A proline, the last of three clustered in one loop, sat at the heart of this site on a probable Fe(2+)-trafficking protein from Betaproteobacteria. The binder was a 119-residue nanobody (VHH), numbered sequentially rather than by an antibody scheme. Every structure and outcome below was computed, and no affinity was measured.

Target sequence: MGKMINCIKLGVESEGLDFPPVPGELGQKILDNVSKEAWQAWLKQQTMIINENRLNLSEEAARKYLRQQMEYYFFAGK

Starting nanobody: QVQLQESGGGLVQAGGSLRLSCAASGTISSITVTGWYRQAPGKQREWVAGIDGDGETLYADFVKGRFTISRDNAKNTVFLQMNSLKPEDTAVYYCNRWDLLRPYDDPPWGKGTQVTVSS

Predicted structure:
Amino acid sequence: MGKMINCIKLGVESEGLDFPPVPGELGQKILDNVSKEAWQAWLKQQTMIINENRLNLSEEAARKYLRQQMEYYFFAGK
Amino acid sequence: QVQLQESGGGLVQAGGSLRLSCAASGTISSITVTGWYRQAPGKQREWVAGIDGDGETLYADFVKGRFTISRDNAKNTVFLQMNSLKPEDTAVYYCNRWDLLRPYDDPPWGKGTQVTVSS
């Protein structure tokens, strides 16, 4: 059961994640600021990005690109 | 199918150290994040630390400086080095993993490994 957080994407207080979905500073920011609902929406966007760009996630460059897209999705211009 | 098994727990005096192991039965892919969690009696399971296939790590606030997560790619093993242990660290410790694509597919938990820190 996640803590209640102020979701930066939804603009309301909502249930946050139980654990950071990725490590590193980005993982901490997501744990603090992104709700379960917003994370589920990102997963749909992630699928589209992977398919549209034909990403092979066994490659480091693809994983870095996806991580950059994730950060942009939640935190761009903020 | 990757299976994970925890080991390395035991009884230790406060201030002591333990090293936990999370052994995989198969190759852990580079898109997999491995995490350590713990559950003390009467408390909810809480996240402790995580490491991804690129070696990026993150720690819960209560760990700060005492525990270190690491991985050994050759042995498909993730470790949690726990130093400066306190009685409040007493818990069953679990490892689990998730893929970047499905991080909230709640995979089954193992039996864990008991860590007991005496005062």

That proline, the target's P23, was surrounded by the binder's V33 in CDR1 and D52, E56 and L58 in CDR2. Nearby, the target's F19 lay against framework residues Y37 and W47 and CDR3 residues W98 and Y104. A target helix presented R63 and R67 to the binder's D54 and D52, respectively. Each variant was made by mutating the best nanobody so far, called the parent, and was compared with it.

## Variant 1: G50->N

The binder's G50, in CDR2, only grazed the target's P23. With G50->N, predicted affinity rose, and the variant became the parent.

N50 packed against P23 and hydrogen-bonded to the backbone of the target's P20. Elsewhere, the binder's Y104 exchanged a hydrogen bond to the target's F19 for one to Q40. Glycine had probably left room that a small amide could fill while reaching the loop's backbone.

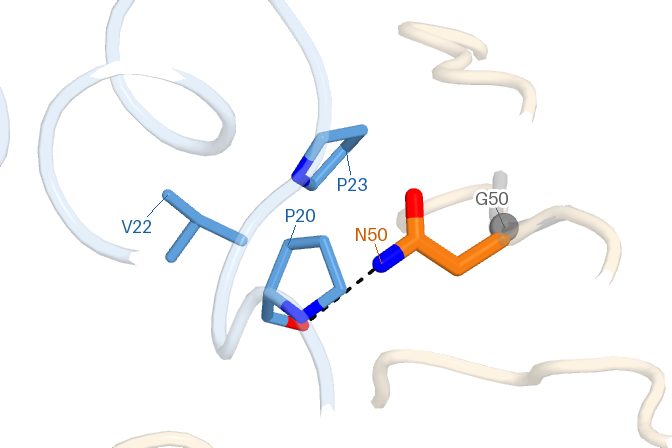
G50->N beside the target's P20, V22 and P23, with the old side chain in gray, the new one in orange and target residues in blue. These views use one predicted model apiece and draw its polar contacts as dashes; some don't hold up in repeat predictions, and the text doesn't count them.

## Variant 2: L58->F

L58, in CDR2, lay against the target's P20, P23, G27 and Q28, where the loop met a helix. L58->F was predicted to be severely damaging and was dropped.

The variant could not be placed reliably on the target, so its contacts were unknown. A broad, rigid ring may not have suited a space that accommodated leucine.

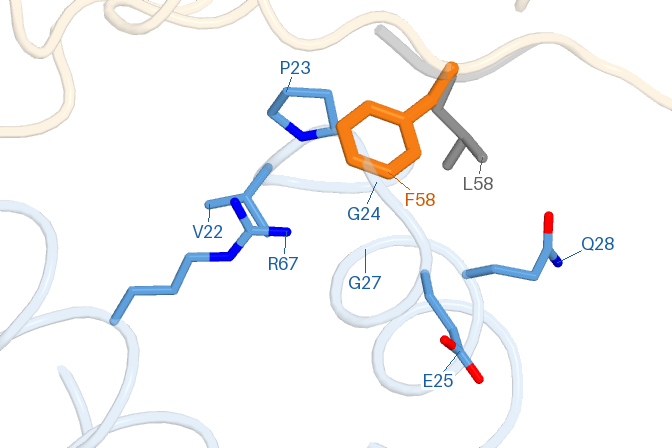
L58->F laid onto the earlier design's pose, near the target's P23, G24, G27 and Q28.

## Variant 3: D54->V

D54, also in CDR2, formed a salt bridge with the target's R63. D54->V underperformed in silico, leaving the parent in place.

V54 made no lasting contact, and the binder's W98 also lost its packing on the target's F19. The simplest explanation was that valine could not replace the attraction between a carboxylate and an arginine.

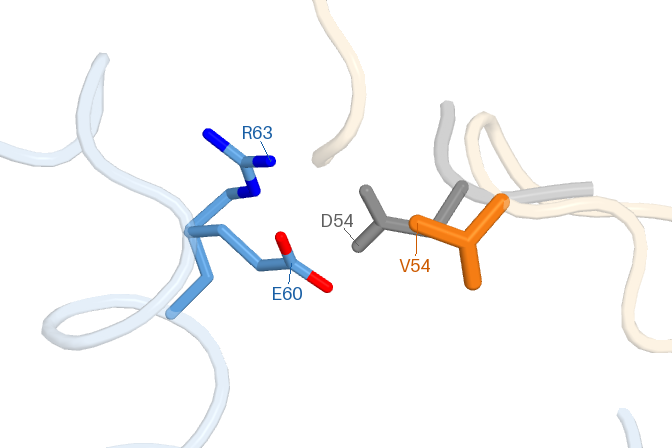
D54->V with the target's E60 and R63.

## Variant 4: D52->M + T57->L

In the parent's CDR2, D52 rested on the target's P23, while T57 made a backbone-to-backbone hydrogen bond with the target's G24. The predicted effect of D52->M + T57->L was strongly negative, and neither mutation was kept.

No dependable model of the complex emerged. Larger hydrophobic side chains might have disturbed the fit of CDR2 against the loop, but the two mutations could not be judged separately.

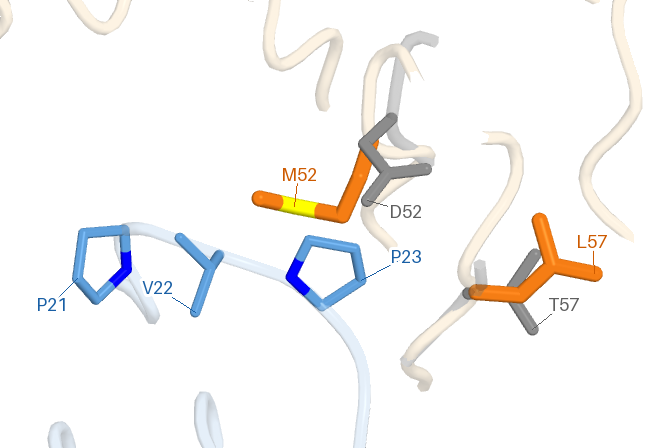
D52->M + T57->L laid onto the earlier design's pose, beside the target's P21, V22 and P23.

## Variant 5: L58->F + L100->I

This variant combined L58->F, at the contact with the target's P20, P23, G27 and Q28, with L100->I in CDR3. L100 had touched the target's V22 and hydrogen-bonded to Q46 through its own backbone. Predicted affinity fell sharply, and the parent stayed.

The binding pose was again uncertain. Because L58->F alone had produced a similar result, little could be learned about isoleucine at position 100.

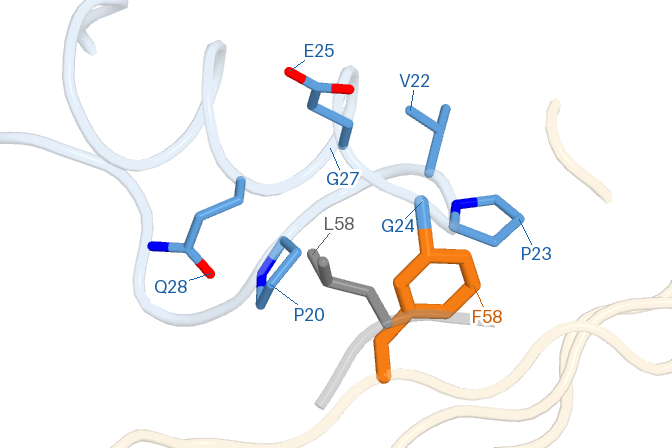
L58->F among the target's P20, P23, G27 and Q28.

## Variant 6: E56->M

The CDR2 residue E56 packed against the target's P23. E56->M outperformed the parent in silico and replaced it.

M56 kept that contact and extended to the target's G24 and R67. The glutamate had formed no salt bridge, so its charge may have contributed little. A flexible, nonpolar methionine probably covered this surface at a lower cost in shedding water.

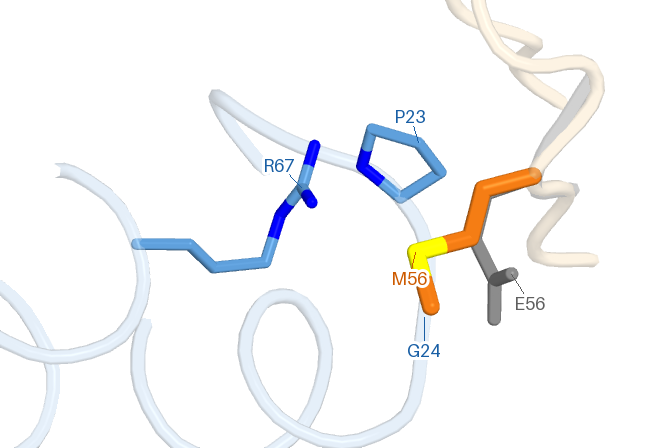
E56->M against the target's P23, G24 and R67.

## Variant 7: D54->N + Y104->L

The binder's D54 paired with the target's R63 but also sat near the like-charged E60. Y104, in CDR3, packed on the target's F19. Together, D54->N + Y104->L had a negative predicted effect and were not retained.

N54 had no consistent partner, whereas L104 touched the target's F19 and P21. The binder also lost contacts from I31 to the target's L57 and from D52 to R67. Removing the charge at position 54 was a plausible cause, given the valine result, although neither mutation was isolated.

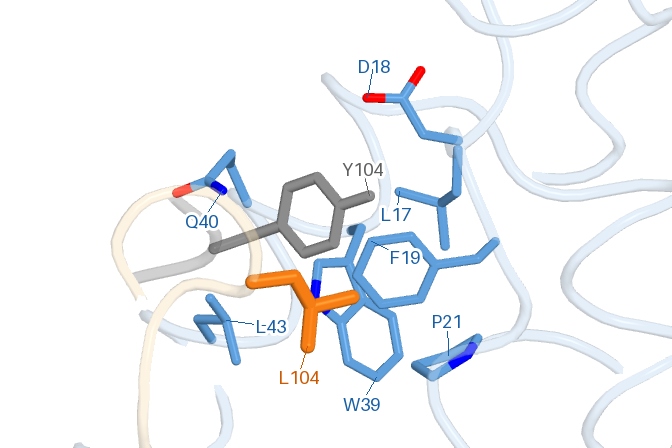
Y104->L near the target's L17, F19, P21 and W39.

## Variant 8: L58->I

L58->I replaced the leucine facing the target's P20, P23, G27 and Q28 with its isomer. The variant underperformed by a wide margin in silico and was set aside.

I58 still reached P20, P23 and Q28 but missed G27, and the binder's N50 no longer packed on P23. Isoleucine branches closer to the backbone than leucine, which suggested that shape mattered here even at equal size.

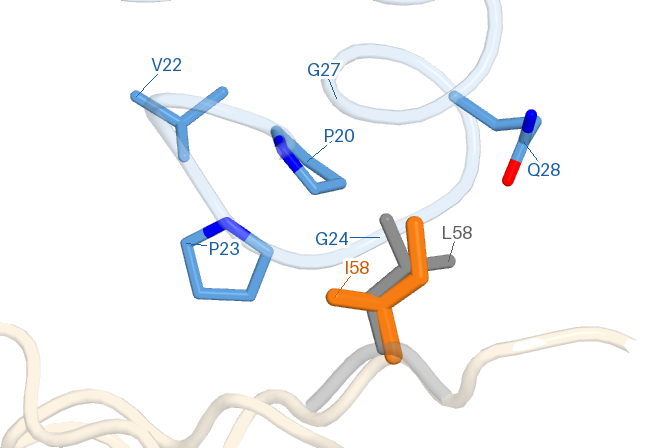
L58->I with the target's P20, P23, G27 and Q28.

## Variant 9: L58->I + L100->S

The same change at the junction of the target's loop and helix, L58->I, was joined by L100->S. In this parent, L100 only brushed the target's V22, L43 and Q46. The pair was predicted to be highly damaging, so the parent was unchanged.

Contacts from position 58 to the target's G27 and from N50 to P23 disappeared again. S100 skimmed the target's P21, V22, W39 and L43. L58->I could account for the drop by itself, leaving the serine's effect unresolved.

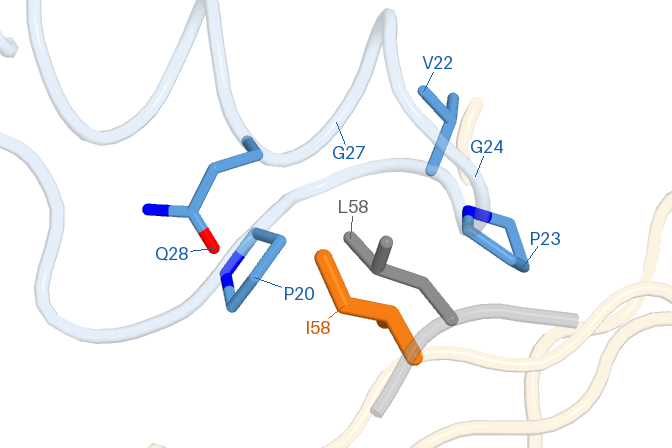
L58->I beside the target's P20, V22, P23, G27 and Q28.

## Variant 10: D52->E

The binder's D52 lay on the target's P23 and, in this parent, formed a salt bridge with R67. D52->E lowered predicted affinity steeply and was discarded.

The modelling did not settle on a trustworthy pose. Glutamate preserved the charge and added only a methylene group, so the position probably had little room for a longer side chain.

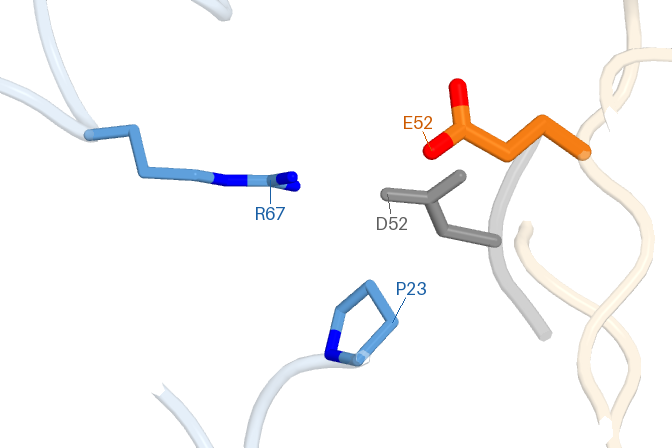
D52->E with the target's P23 and R67.

## Variant 11: L58->M

L58->M put an unbranched side chain where leucine met the target's P20, P23, G27 and Q28. Its predicted effect was strongly negative, and leucine remained.

M58 touched the same target residues, so its own contacts did not explain the result. However, the binder lost hydrogen bonds from T57 to the target's G24 and from W98 to the backbone of P21. Leucine's particular shape may have helped seat the surrounding interface.

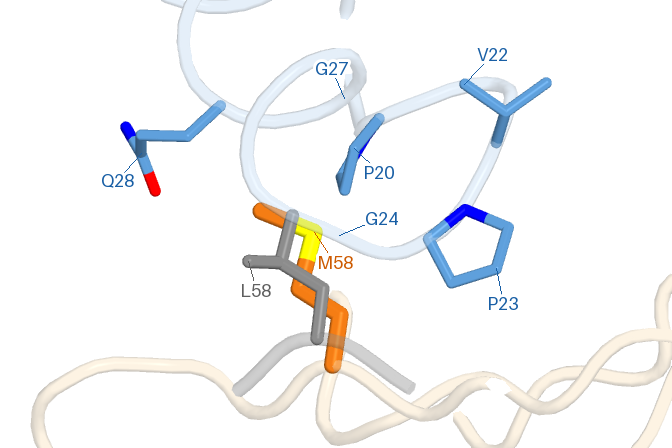
L58->M among the target's P20, P23, G24, G27 and Q28.

## Variant 12: D52->Q + Y104->N

D52->Q + Y104->N altered the aspartate that contacted the target's P23 and R67 and the tyrosine that covered F19. Predicted affinity fell far below that of the parent, which was kept.

No reliable pose was available to inspect. Glutamine lengthened position 52, as methionine and glutamate had, while asparagine put a small polar group in place of a ring at a hydrophobic contact. Either could have been responsible.

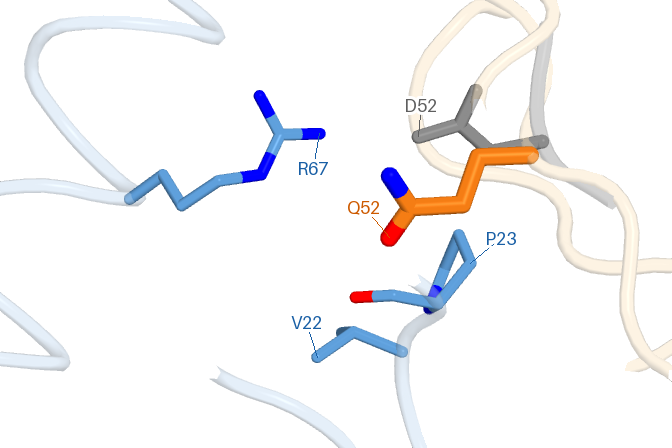
D52->Q laid onto the earlier design's pose, near the target's V22, P23 and R67.

## Variant 13: V33->A + W98->F

V33, in CDR1, packed on the target's P23. W98, in CDR3, packed on the target's F19 and hydrogen-bonded to the backbone of P21. V33->A + W98->F underperformed badly in silico and went no further.

Its placement on the target was uncertain. Alanine offered less nonpolar surface, and phenylalanine lacked tryptophan's ring NH donor. Both were possible explanations, but neither was tested alone.

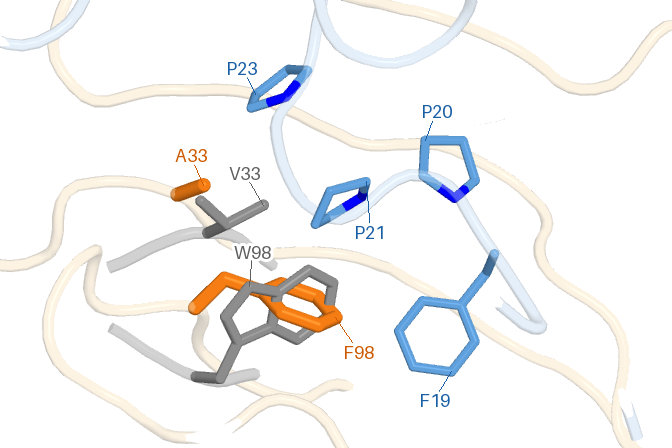
V33->A + W98->F around the target's F19, P20, P21 and P23.

## Variant 14: S30->A + Y104->L

The CDR1 residue S30 hydrogen-bonded to the target's R63, and the binder's Y104 rested on the target's F19. S30->A + Y104->L was predicted to be advantageous, and both mutations were carried forward.

A30 packed against R63, while L104 reached the target's L17, F19 and W39. The salt bridge from the binder's D52 to R67 was lost. Leucine may have fitted the hydrophobic patch well, though the credit belonged to the pair. The result also strengthened the suspicion that D54->N had caused the decline in variant 7.

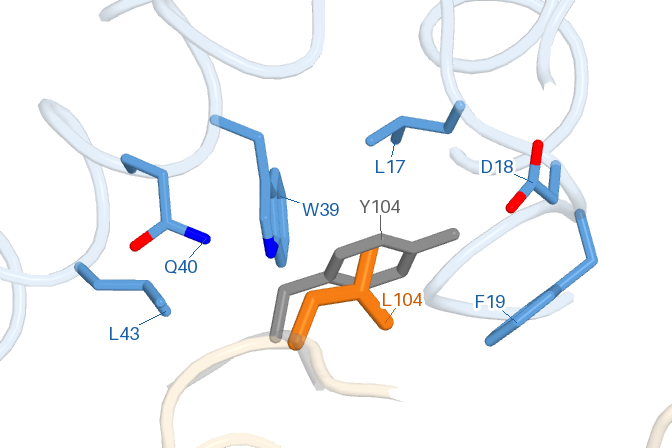
Y104->L against the target's L17, F19 and W39.

## Variant 15: L58->V

L58->V shortened the side chain spanning the target's P20, P23, G27 and Q28. Predicted affinity dropped heavily, and the mutation was not adopted.

V58 reached only the prolines, and the binder's V33 and N50 both lost their packing on P23. Like the other replacements for L58, valine apparently failed to reproduce a fit on which nearby contacts depended.

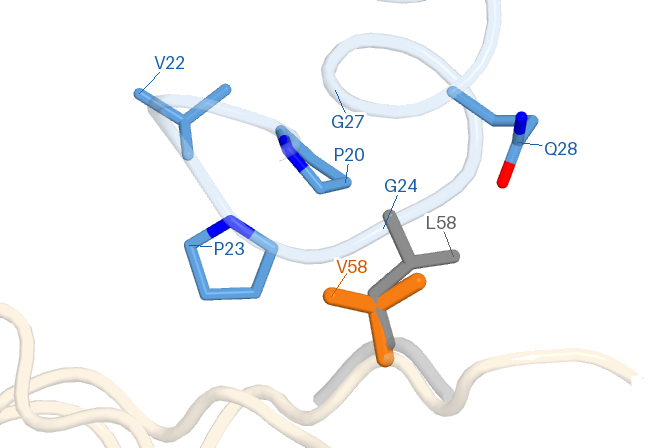
L58->V with the target's P20, P23, G27 and Q28.

## Variant 16: D54->G + Y59->F

The binder's D54 now formed salt bridges with the target's R63 and R67, while remaining close to E60. Y59, in CDR2, made only glancing contact with the target's Q28. The predicted effect of D54->G + Y59->F was negative, and the parent stood.

Neither new residue held a persistent contact. Although Y59->F might have contributed, every variant lacking D54 had underperformed in silico. This suggested that attraction to arginine outweighed repulsion from E60.

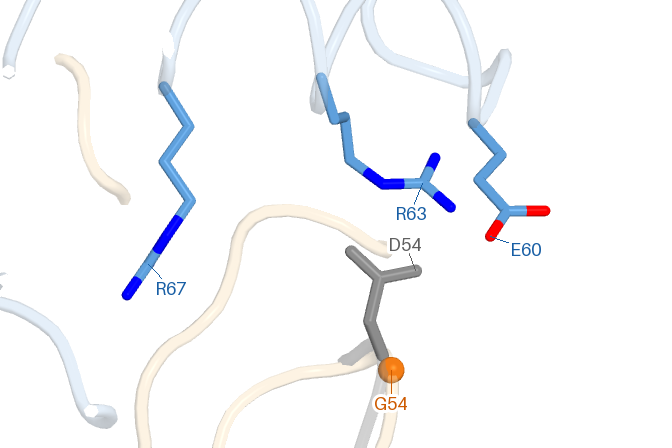
D54->G near the target's E60, R63 and R67.

## Variant 17: N50->R

The binder's N50 packed on the target's P23 and hydrogen-bonded to the backbone of P20. N50->R was predicted to be very damaging, so asparagine was retained.

The variant yielded no credible pose. A space that accepted asparagine in place of glycine was probably too confined, or too nonpolar, for a long, charged arginine.

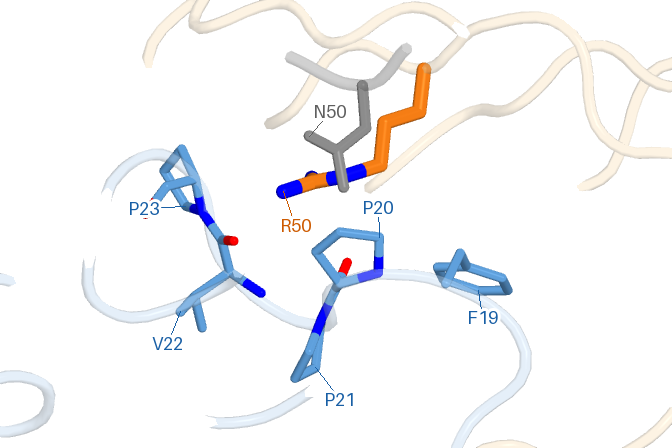
N50->R beside the target's F19, P20, P21, V22 and P23.

## Variant 18: V33->I + W98->H

In this parent, V33 packed on the target's P23 and W98 on the target's P21. With V33->I + W98->H, predicted affinity rose, and the variant became the new parent.

I33 only lightly touched P21 and P23. H98 packed on the target's F19 and P21 and hydrogen-bonded to the backbone of P21, as tryptophan had in an earlier parent. The binder's D54 lost its bridge to R67 but kept the one to R63. Histidine may have supplied a well-placed donor on a smaller ring, although its contribution could not be separated from isoleucine's.

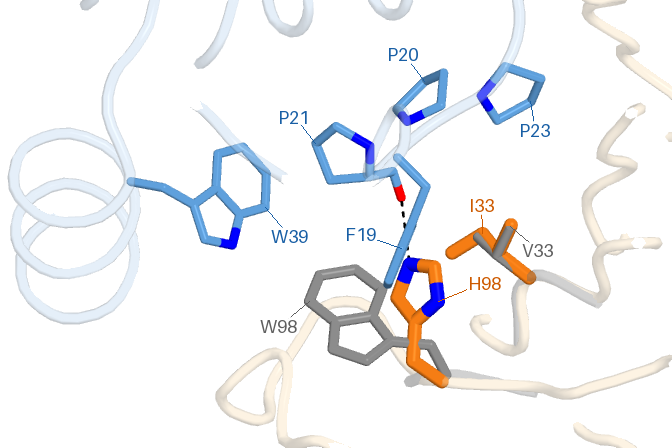
V33->I + W98->H with the target's F19, P20, P21, P23 and W39.

## The final design

Variant 18 was the best overall, carrying S30->A + V33->I + G50->N + E56->M + W98->H + Y104->L. It far outperformed the starting nanobody in silico, and its interface was predicted with confidence.

Final nanobody: QVQLQESGGGLVQAGGSLRLSCAASGTISAITITGWYRQAPGKQREWVANIDGDGMTLYADFVKGRFTISRDNAKNTVFLQMNSLKPEDTAVYYCNRHDLLRPLDDPPWGKGTQVTVSS

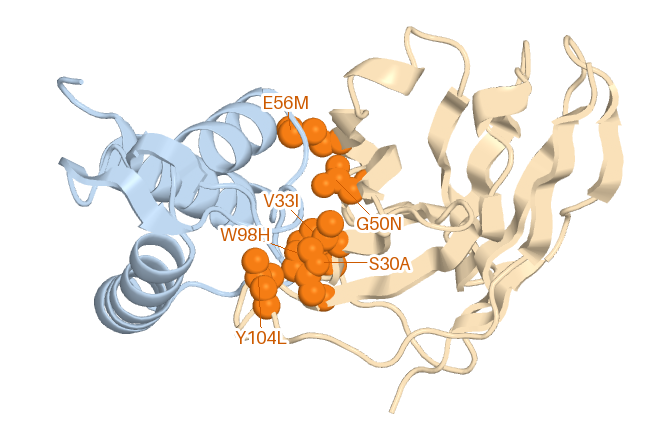
The final complex, with the target in pale blue, the binder in pale orange and side chains that differ from the start as orange spheres.

## What the predictions favored

Above all, the predictions favored a close fit between CDR2 and the target's proline-rich loop. At binder position 58, leucine was strongly preferred to phenylalanine, isoleucine, methionine and valine. Position 52 favored the short aspartate against the target's P23, even though its salt bridge came and went. Position 50 suited a small amide that could reach the target's backbone, and position 56 suited a flexible hydrophobic side chain. Beside them, T57 maintained a backbone hydrogen bond to the target's G24.

Around the target's F19, the best model used nonpolar packing from the binder's Y37, W47 and L104, together with H98, a ring able to donate a hydrogen bond to the backbone of the target's P21. Support for H98 and L104, like that for A30 and I33, came only from paired mutations. Along the target's helix, the predictions favored a negative charge at binder position 54, facing R63.

The changes to avoid, according to these models, were reshaping L58, lengthening D52, placing a large charged residue at position 50 and neutralizing D54.